Target: WD40 repeat domain-containing protein from Phaeodactylibacter sp.: MPAYLLGGIEGNVVLVGADNKRTLLGQHQDIVVHVSFFKKDQFAISSSMDAVHKIWDLRTHQLAATIYLFSEDEGYVITTPDGRFDGNANGFEYILLHR
Starting binder, a nanobody: QVKLEESGGGSVQAGGSLRLSCAASGHISSNYAMGWFRQVPGKEREGVARIISSDGRTWYADSVRDRFTISQDNAKNTVYLQMNSLKLEDTAIYYCTLFEFDPDYGLVLNIVWGQGTQVTVSS
Every structure and every binding outcome below is computed, not measured, and any of them may be mistaken.

## Step 1: position 59

The first swap puts histidine in place of Trp59, counting residues sequentially along the nanobody. Trp59 lies in CDR2, the second binding loop, where its broad ring system rests against the target's Asp30, Met49 and Asp50.

The swap is predicted to bind about as well as the starting design. That design therefore remains the incumbent, meaning the best so far. In the model, His59 gives up Met49 and Asp50 but hydrogen-bonds to Asp30. That polar contact may make up for the lost surface.

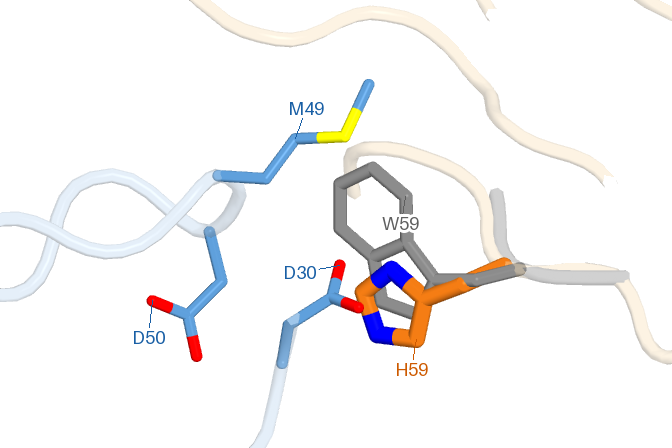
Close-up of histidine in place of Trp59, with the old side chain gray, the new one orange, and the target's Asp30, Met49 and Asp50 blue. Each close-up shows one of several predicted models, with close polar atoms joined by dashes; the description keeps to bonds found in a majority of the models.

## Step 2: position 106

Next comes isoleucine in place of Gly106, in the long CDR3 loop. Glycine has no side chain to offer, but its backbone hydrogen-bonds with the backbone of the target's Ile9.

This version is expected to be a weaker binder, and the incumbent stays. The model finds no placement it trusts, so the new contacts cannot be read. A likely problem is the branched, greasy bulk added where there was none.

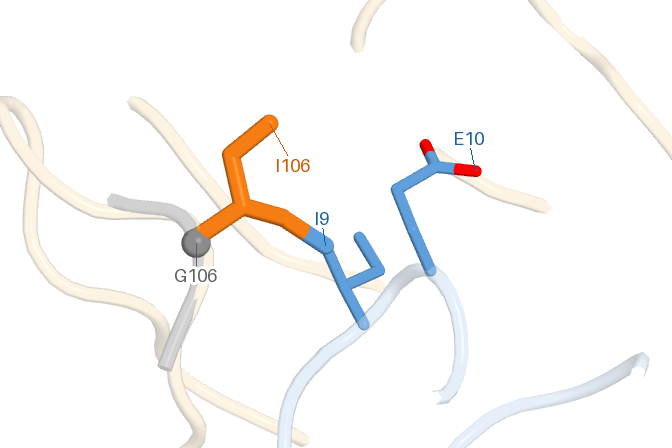
Close-up of isoleucine in place of Gly106, with the target's Ile9 and Glu10 drawn.

## Step 3: position 102

Here serine goes in place of Asp102, also in CDR3. The aspartate makes only a glancing contact with the target's Arg22.

Even so, the swap is predicted to diminish binding, and it is not kept. No reliable pose comes back for Ser102. One plausible reading is electrostatic: aspartate's negative charge suits a nearby arginine, and serine has no charge to replace it.

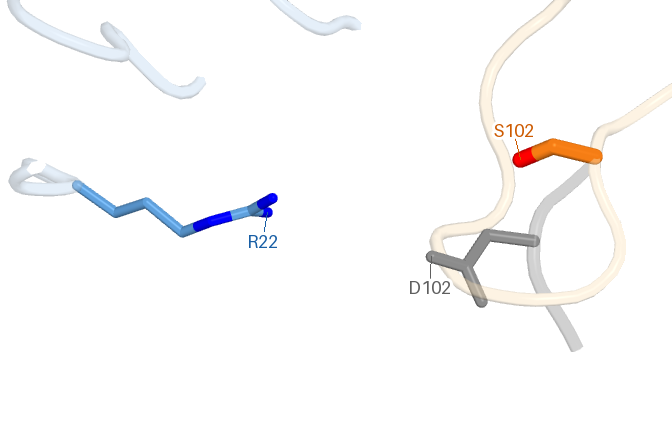
Close-up of serine in place of Asp102, with the target's Arg22 drawn.

## Step 4: position 107

This swap is arginine in place of Leu107 in CDR3. The leucine sits against two greasy target residues, Leu6 and Val14.

The arginine version ranks lower than the incumbent, which is still the starting design. The model does not commit to a position for Arg107. Arg22 of the target is close to this site, so a second positive charge probably meets repulsion there.

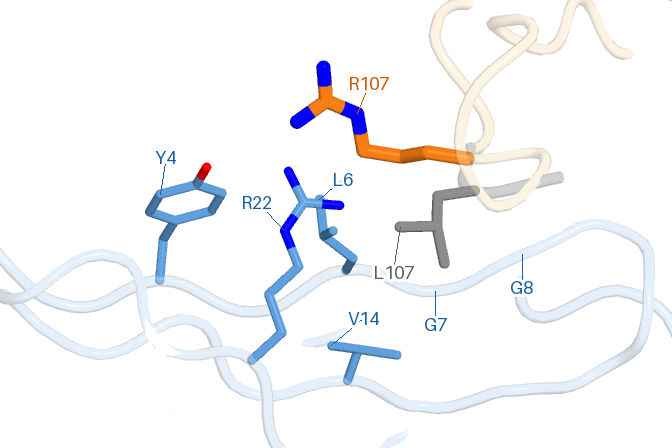
Close-up of arginine in place of Leu107, with the target's Tyr4, Leu6, Gly7, Gly8, Val14 and Arg22 drawn.

## Step 5: position 52

Now tryptophan takes the place of Ile52 in CDR2. The isoleucine is near the target's Ile9 but makes little contact with it.

Could a larger side chain reach further? The computation gives a predicted loss, and Ile52 stays. With no dependable pose for Trp52, the cause is uncertain. Tryptophan is much larger than isoleucine and may simply not fit the space.

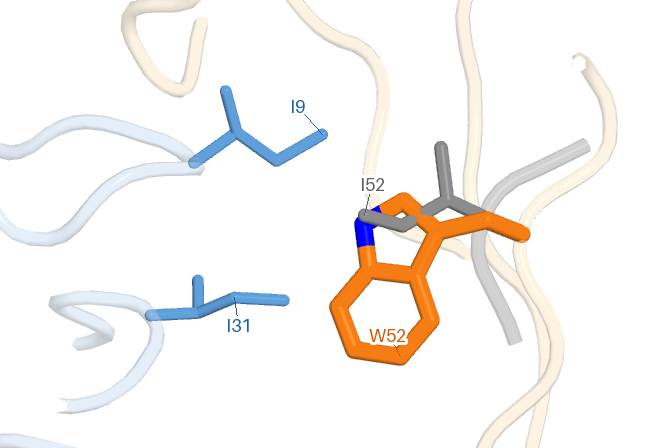
Close-up of tryptophan in place of Ile52, with the target's Ile9 and Ile31 drawn.

## Step 6: position 57

The swap is asparagine in place of Arg57, in CDR2. The arginine forms a salt bridge, a pairing of opposite charges, with the target's Glu10.

Predicted binding hardly moves, and the incumbent is retained. Asn57 is uncharged and settles into no lasting contact with the target. If the prediction holds, the salt bridge to Glu10 contributes little overall, perhaps because it is exposed to water.

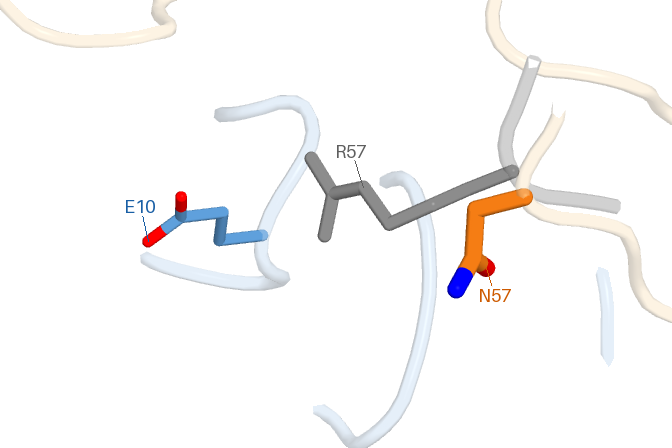
Close-up of asparagine in place of Arg57, with the target's Glu10 drawn.

## Step 7: position 108

Isoleucine goes in place of Val108 in CDR3. The valine does two jobs: its backbone hydrogen-bonds with the backbone of Gly7, and it also lies against the target's Gly7 and Gly8.

This one is predicted to bind better, so it becomes the new incumbent, and Ile108 is carried forward. The backbone hydrogen bond and both glycine contacts remain, and Ile108 also touches Ile9. Isoleucine is one carbon larger than valine, and that extra greasy surface is the likely source of the gain.

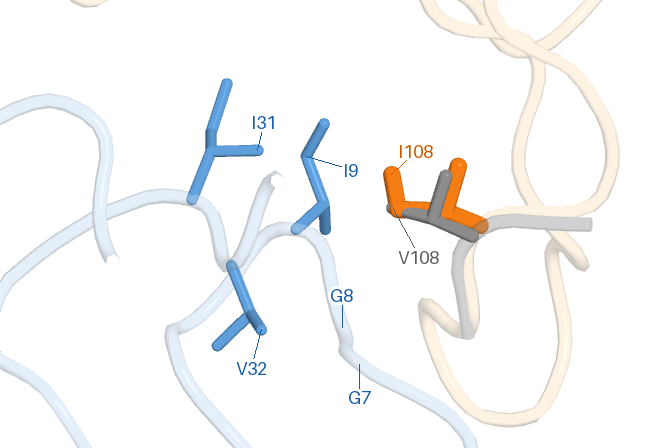
Close-up of isoleucine in place of Val108, with the target's Gly7, Gly8, Ile9, Ile31 and Val32 drawn.

## Step 8: position 59 again

On the Ile108 design, phenylalanine is placed where Trp59 was. The tryptophan still covers Asp30, Met49 and Asp50.

A large predicted loss follows, and Trp59 stays. The model offers no trustworthy pose for Phe59. Phenylalanine is aromatic too, but it is smaller than tryptophan and, unlike the histidine of step 1, has no polar group to offer Asp30 in compensation.

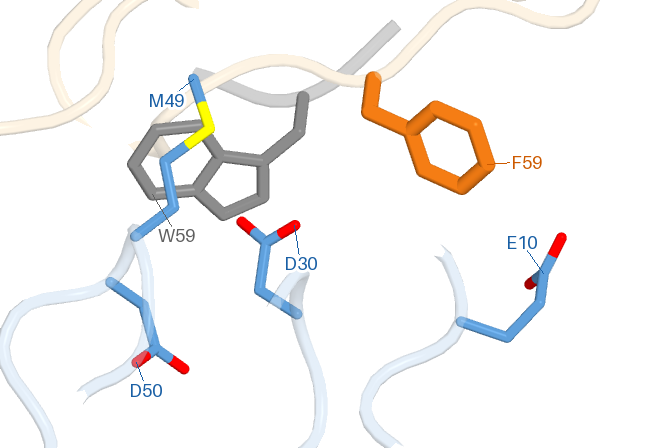
Close-up of phenylalanine in place of Trp59, with the target's Glu10, Asp30, Met49 and Asp50 drawn.

## Step 9: position 108 again

Aspartate is tried in place of Ile108, the residue gained in step 7. Ile108 pairs with Gly7 through its backbone and touches Gly7, Gly8 and Ile9.

The aspartate version is expected to be a far weaker binder, so the incumbent keeps its isoleucine. No confident arrangement emerges for Asp108. A charged side chain is poorly suited to a spot where the contacts are mostly nonpolar, which probably accounts for much of the drop.

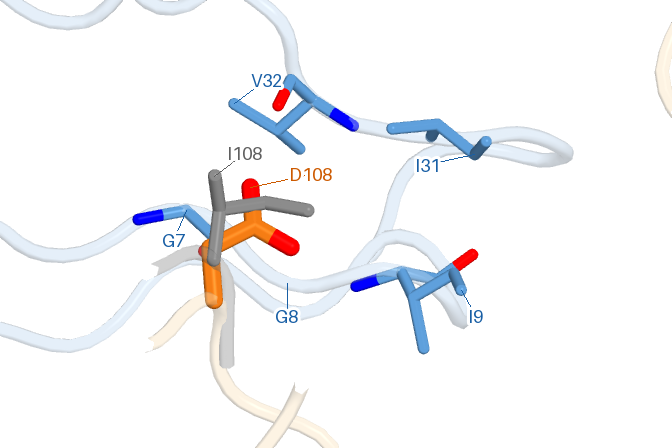
Close-up of aspartate in place of Ile108, with the target's Gly7, Gly8, Ile9, Ile31 and Val32 drawn.

## Step 10: position 99

Isoleucine replaces Phe99, near the start of CDR3. The phenylalanine ring lies against the target's Ile31 and Val33.

The swap ranks lower, and Phe99 is retained. How Ile99 would sit is left unresolved by the model. Both side chains are greasy, so polarity is not the issue; the smaller isoleucine may cover less of the target than the flat aromatic ring.

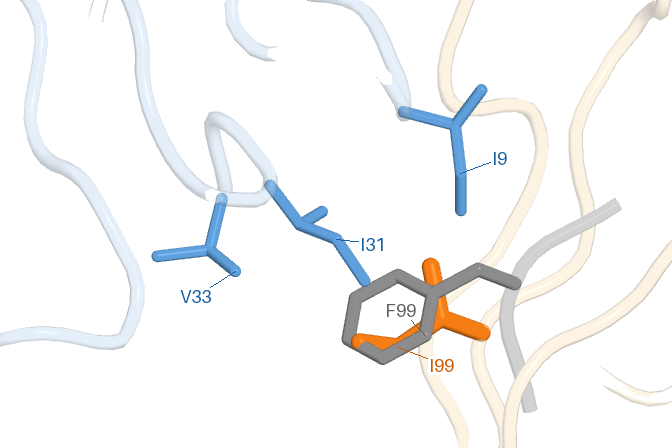
Close-up of isoleucine in place of Phe99, with the target's Ile9, Ile31 and Val33 drawn.

## Step 11: position 59, a third time

Isoleucine now goes in place of Trp59, whose contacts are unchanged: Asp30, Met49 and Asp50.

Binding is predicted to be much worse, and the incumbent holds. Again there is no pose to lean on. Like phenylalanine, isoleucine is smaller than tryptophan and entirely nonpolar, so it can neither cover the same area nor offer Asp30 a polar partner.

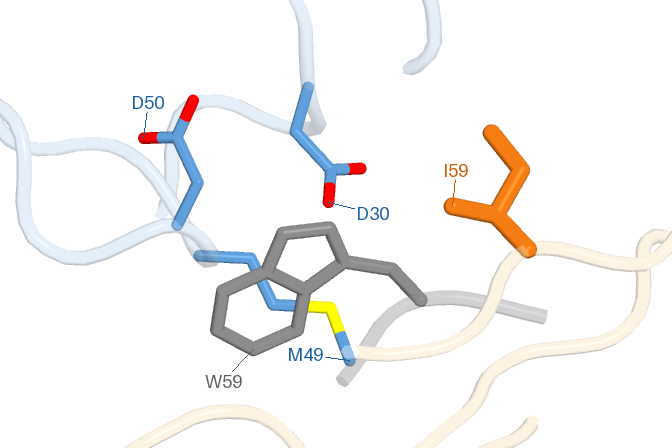
Close-up of isoleucine in place of Trp59, with the target's Asp30, Met49 and Asp50 drawn.

## Step 12: position 50

The swap is alanine in place of Arg50 in CDR2. This arginine forms a salt bridge with the target's Asp30, and its long side chain also lies along Ile31 and Met49.

Removing it brings a large predicted loss, and Arg50 stays. The model shows no settled position for Ala50. Alanine has neither the charge to pair with Asp30 nor the length to reach its neighbors, which is reason enough to expect trouble.

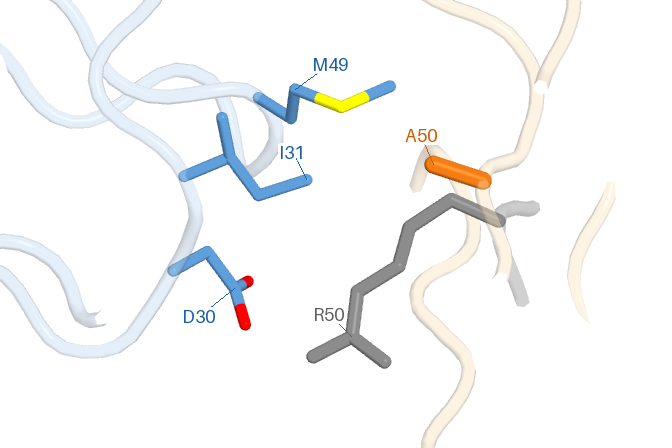
Close-up of alanine in place of Arg50, with the target's Asp30, Ile31 and Met49 drawn.

## Step 13: position 106 again

Lysine is placed at Gly106, whose backbone hydrogen-bonds with that of Ile9.

The result is a near tie in predicted binding, and the incumbent keeps its glycine. Lys106 preserves the backbone hydrogen bond and adds contacts with Ile9 and Glu10, while elsewhere Trp59 loses its contact with Asp30. The gain near the oppositely charged Glu10 may be cancelled by that loss.

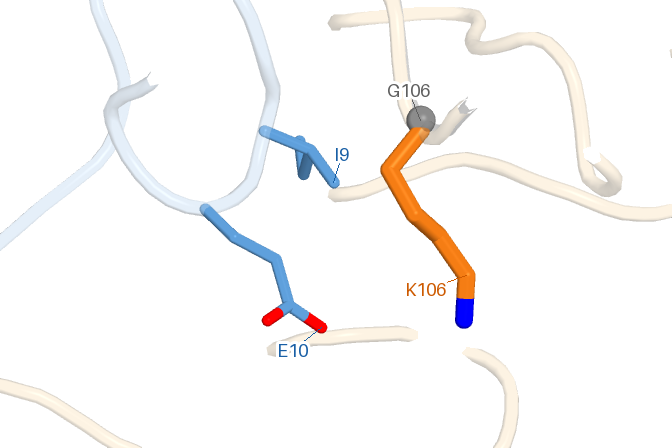
Close-up of lysine in place of Gly106, with the target's Ile9 and Glu10 drawn.

## Step 14: position 52 again

Glycine goes in place of Ile52. In the current incumbent, this isoleucine rests against the target's Ile9.

The glycine version ranks far lower, so Ile52 remains. No firm pose is available for Gly52. The swap removes the whole side chain, and with it the greasy surface that met Ile9, which likely explains at least part of the loss.

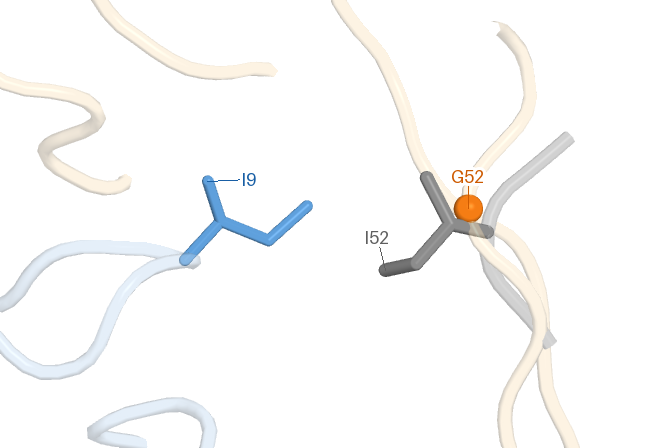
Close-up of glycine in place of Ile52, with the target's Ile9 drawn.

## Step 15: position 101

Tyrosine takes the place of Phe101 in CDR3. The phenylalanine lies against the target's Ile9.

The swap is predicted to boost binding, and the incumbent now carries Tyr101 along with Ile108. Yet Tyr101 makes the same contact with Ile9 as before. The listed changes are elsewhere: the binder's Ser63 touches Glu72, and the backbone of Tyr105 hydrogen-bonds to Asn12. Whether these account for the gain is unclear.

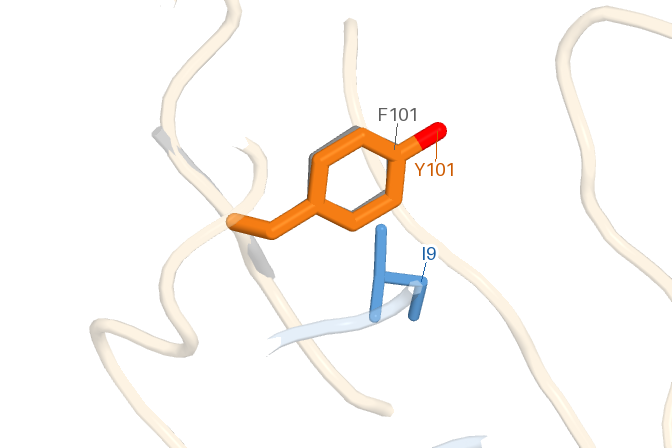
Close-up of tyrosine in place of Phe101, with the target's Ile9 drawn.

## Step 16: position 107 again

Lysine is swapped in for Leu107, which touches the target's Leu6 and Val14.

The computation expects a much weaker binder, and the leucine stays for now. Lys107 has no reliable placement. As with arginine in step 4, the likely fault is a positive charge brought close to Arg22.

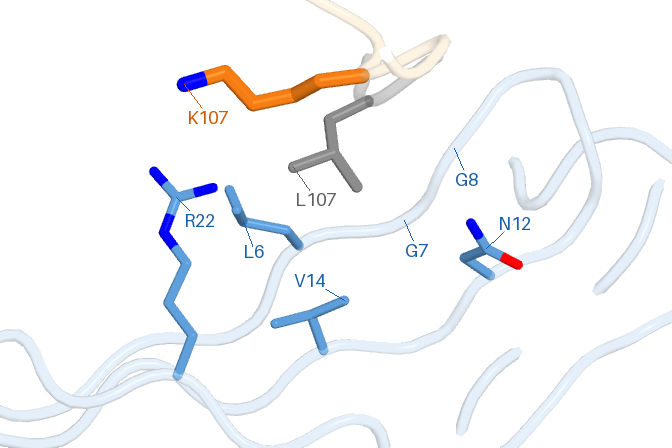
Close-up of lysine in place of Leu107, with the target's Leu6, Gly7, Gly8, Asn12, Val14 and Arg22 drawn.

## Step 17: position 107, a third time

Aspartate now goes in place of Leu107, again giving up a side chain that rests on Leu6 and Val14.

This design is predicted to bind better and becomes the incumbent. Asp107 keeps Leu6, loses Val14 and forms a salt bridge with Arg22. Nearby, Tyr105 gains contact with Arg22 but loses its hydrogen bond to Asn12; Ile108 reaches Ile31, while Phe37 lets go of Val33. The opposite charge facing Arg22 is the simplest explanation for the gain.

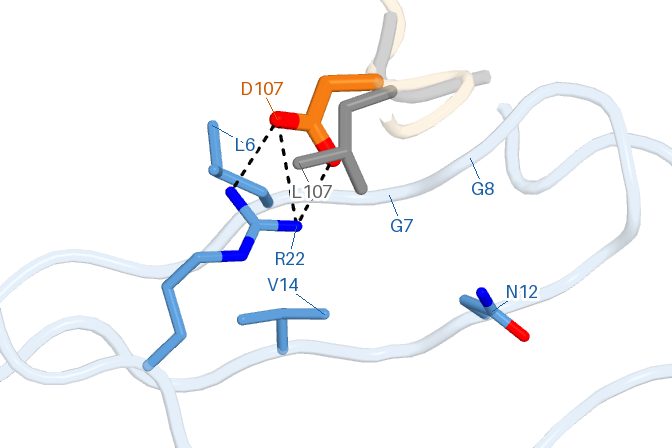
Close-up of aspartate in place of Leu107, with the target's Leu6, Gly7, Gly8, Asn12, Val14 and Arg22 drawn.

## The best design

The overall best is the step 17 design, which carries three swaps: isoleucine in place of Val108, tyrosine in place of Phe101 and aspartate in place of Leu107. It ranks far higher than the starting design in predicted binding, though its modelled interface is only moderately confident.

Final binder: QVKLEESGGGSVQAGGSLRLSCAASGHISSNYAMGWFRQVPGKEREGVARIISSDGRTWYADSVRDRFTISQDNAKNTVYLQMNSLKLEDTAIYYCTLFEYDPDYGDILNIVWGQGTQVTVSS

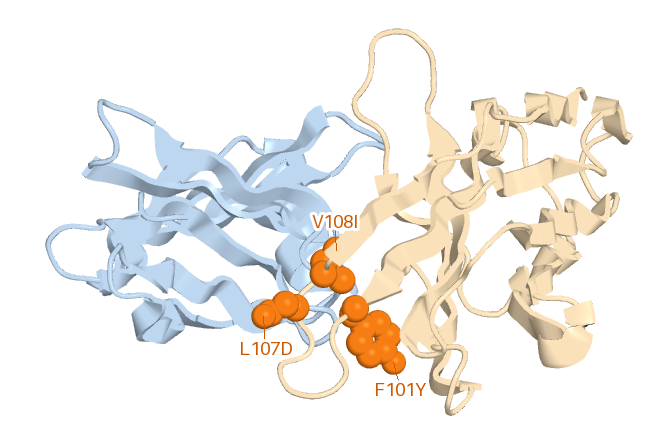
The whole final complex, with the target pale blue, the binder pale orange, and the side chains that differ from the start shown as orange spheres.

## What this target wants from a binder

The predictions favor a nonpolar center flanked by well-matched charges. At position 108, a greasy side chain suits Gly7, Gly8 and Ile9; isoleucine outranks valine, and aspartate fares badly. Position 99 favors phenylalanine over isoleucine against Ile31 and Val33. Position 52 favors isoleucine, with tryptophan perhaps too large and glycine too small.

Charge matters most beside Arg22 and Asp30. Position 107 favors aspartate facing Arg22, and both positively charged swaps there are predicted to hurt. Asp102 also seems worth keeping. Arg50, paired with Asp30, is costly to lose in the one swap tried, whereas the Arg57 pairing with Glu10 looks dispensable.

Position 59 favors tryptophan, or histidine at about equal rank; the purely nonpolar replacements do poorly. Position 106 tolerates glycine or lysine but not isoleucine. Tyrosine is preferred at 101, for reasons the contacts leave open.

Phe37, Lys43, Glu46 and Ile111 also touch the target in the final model, but no swap tests them, so their importance remains unknown.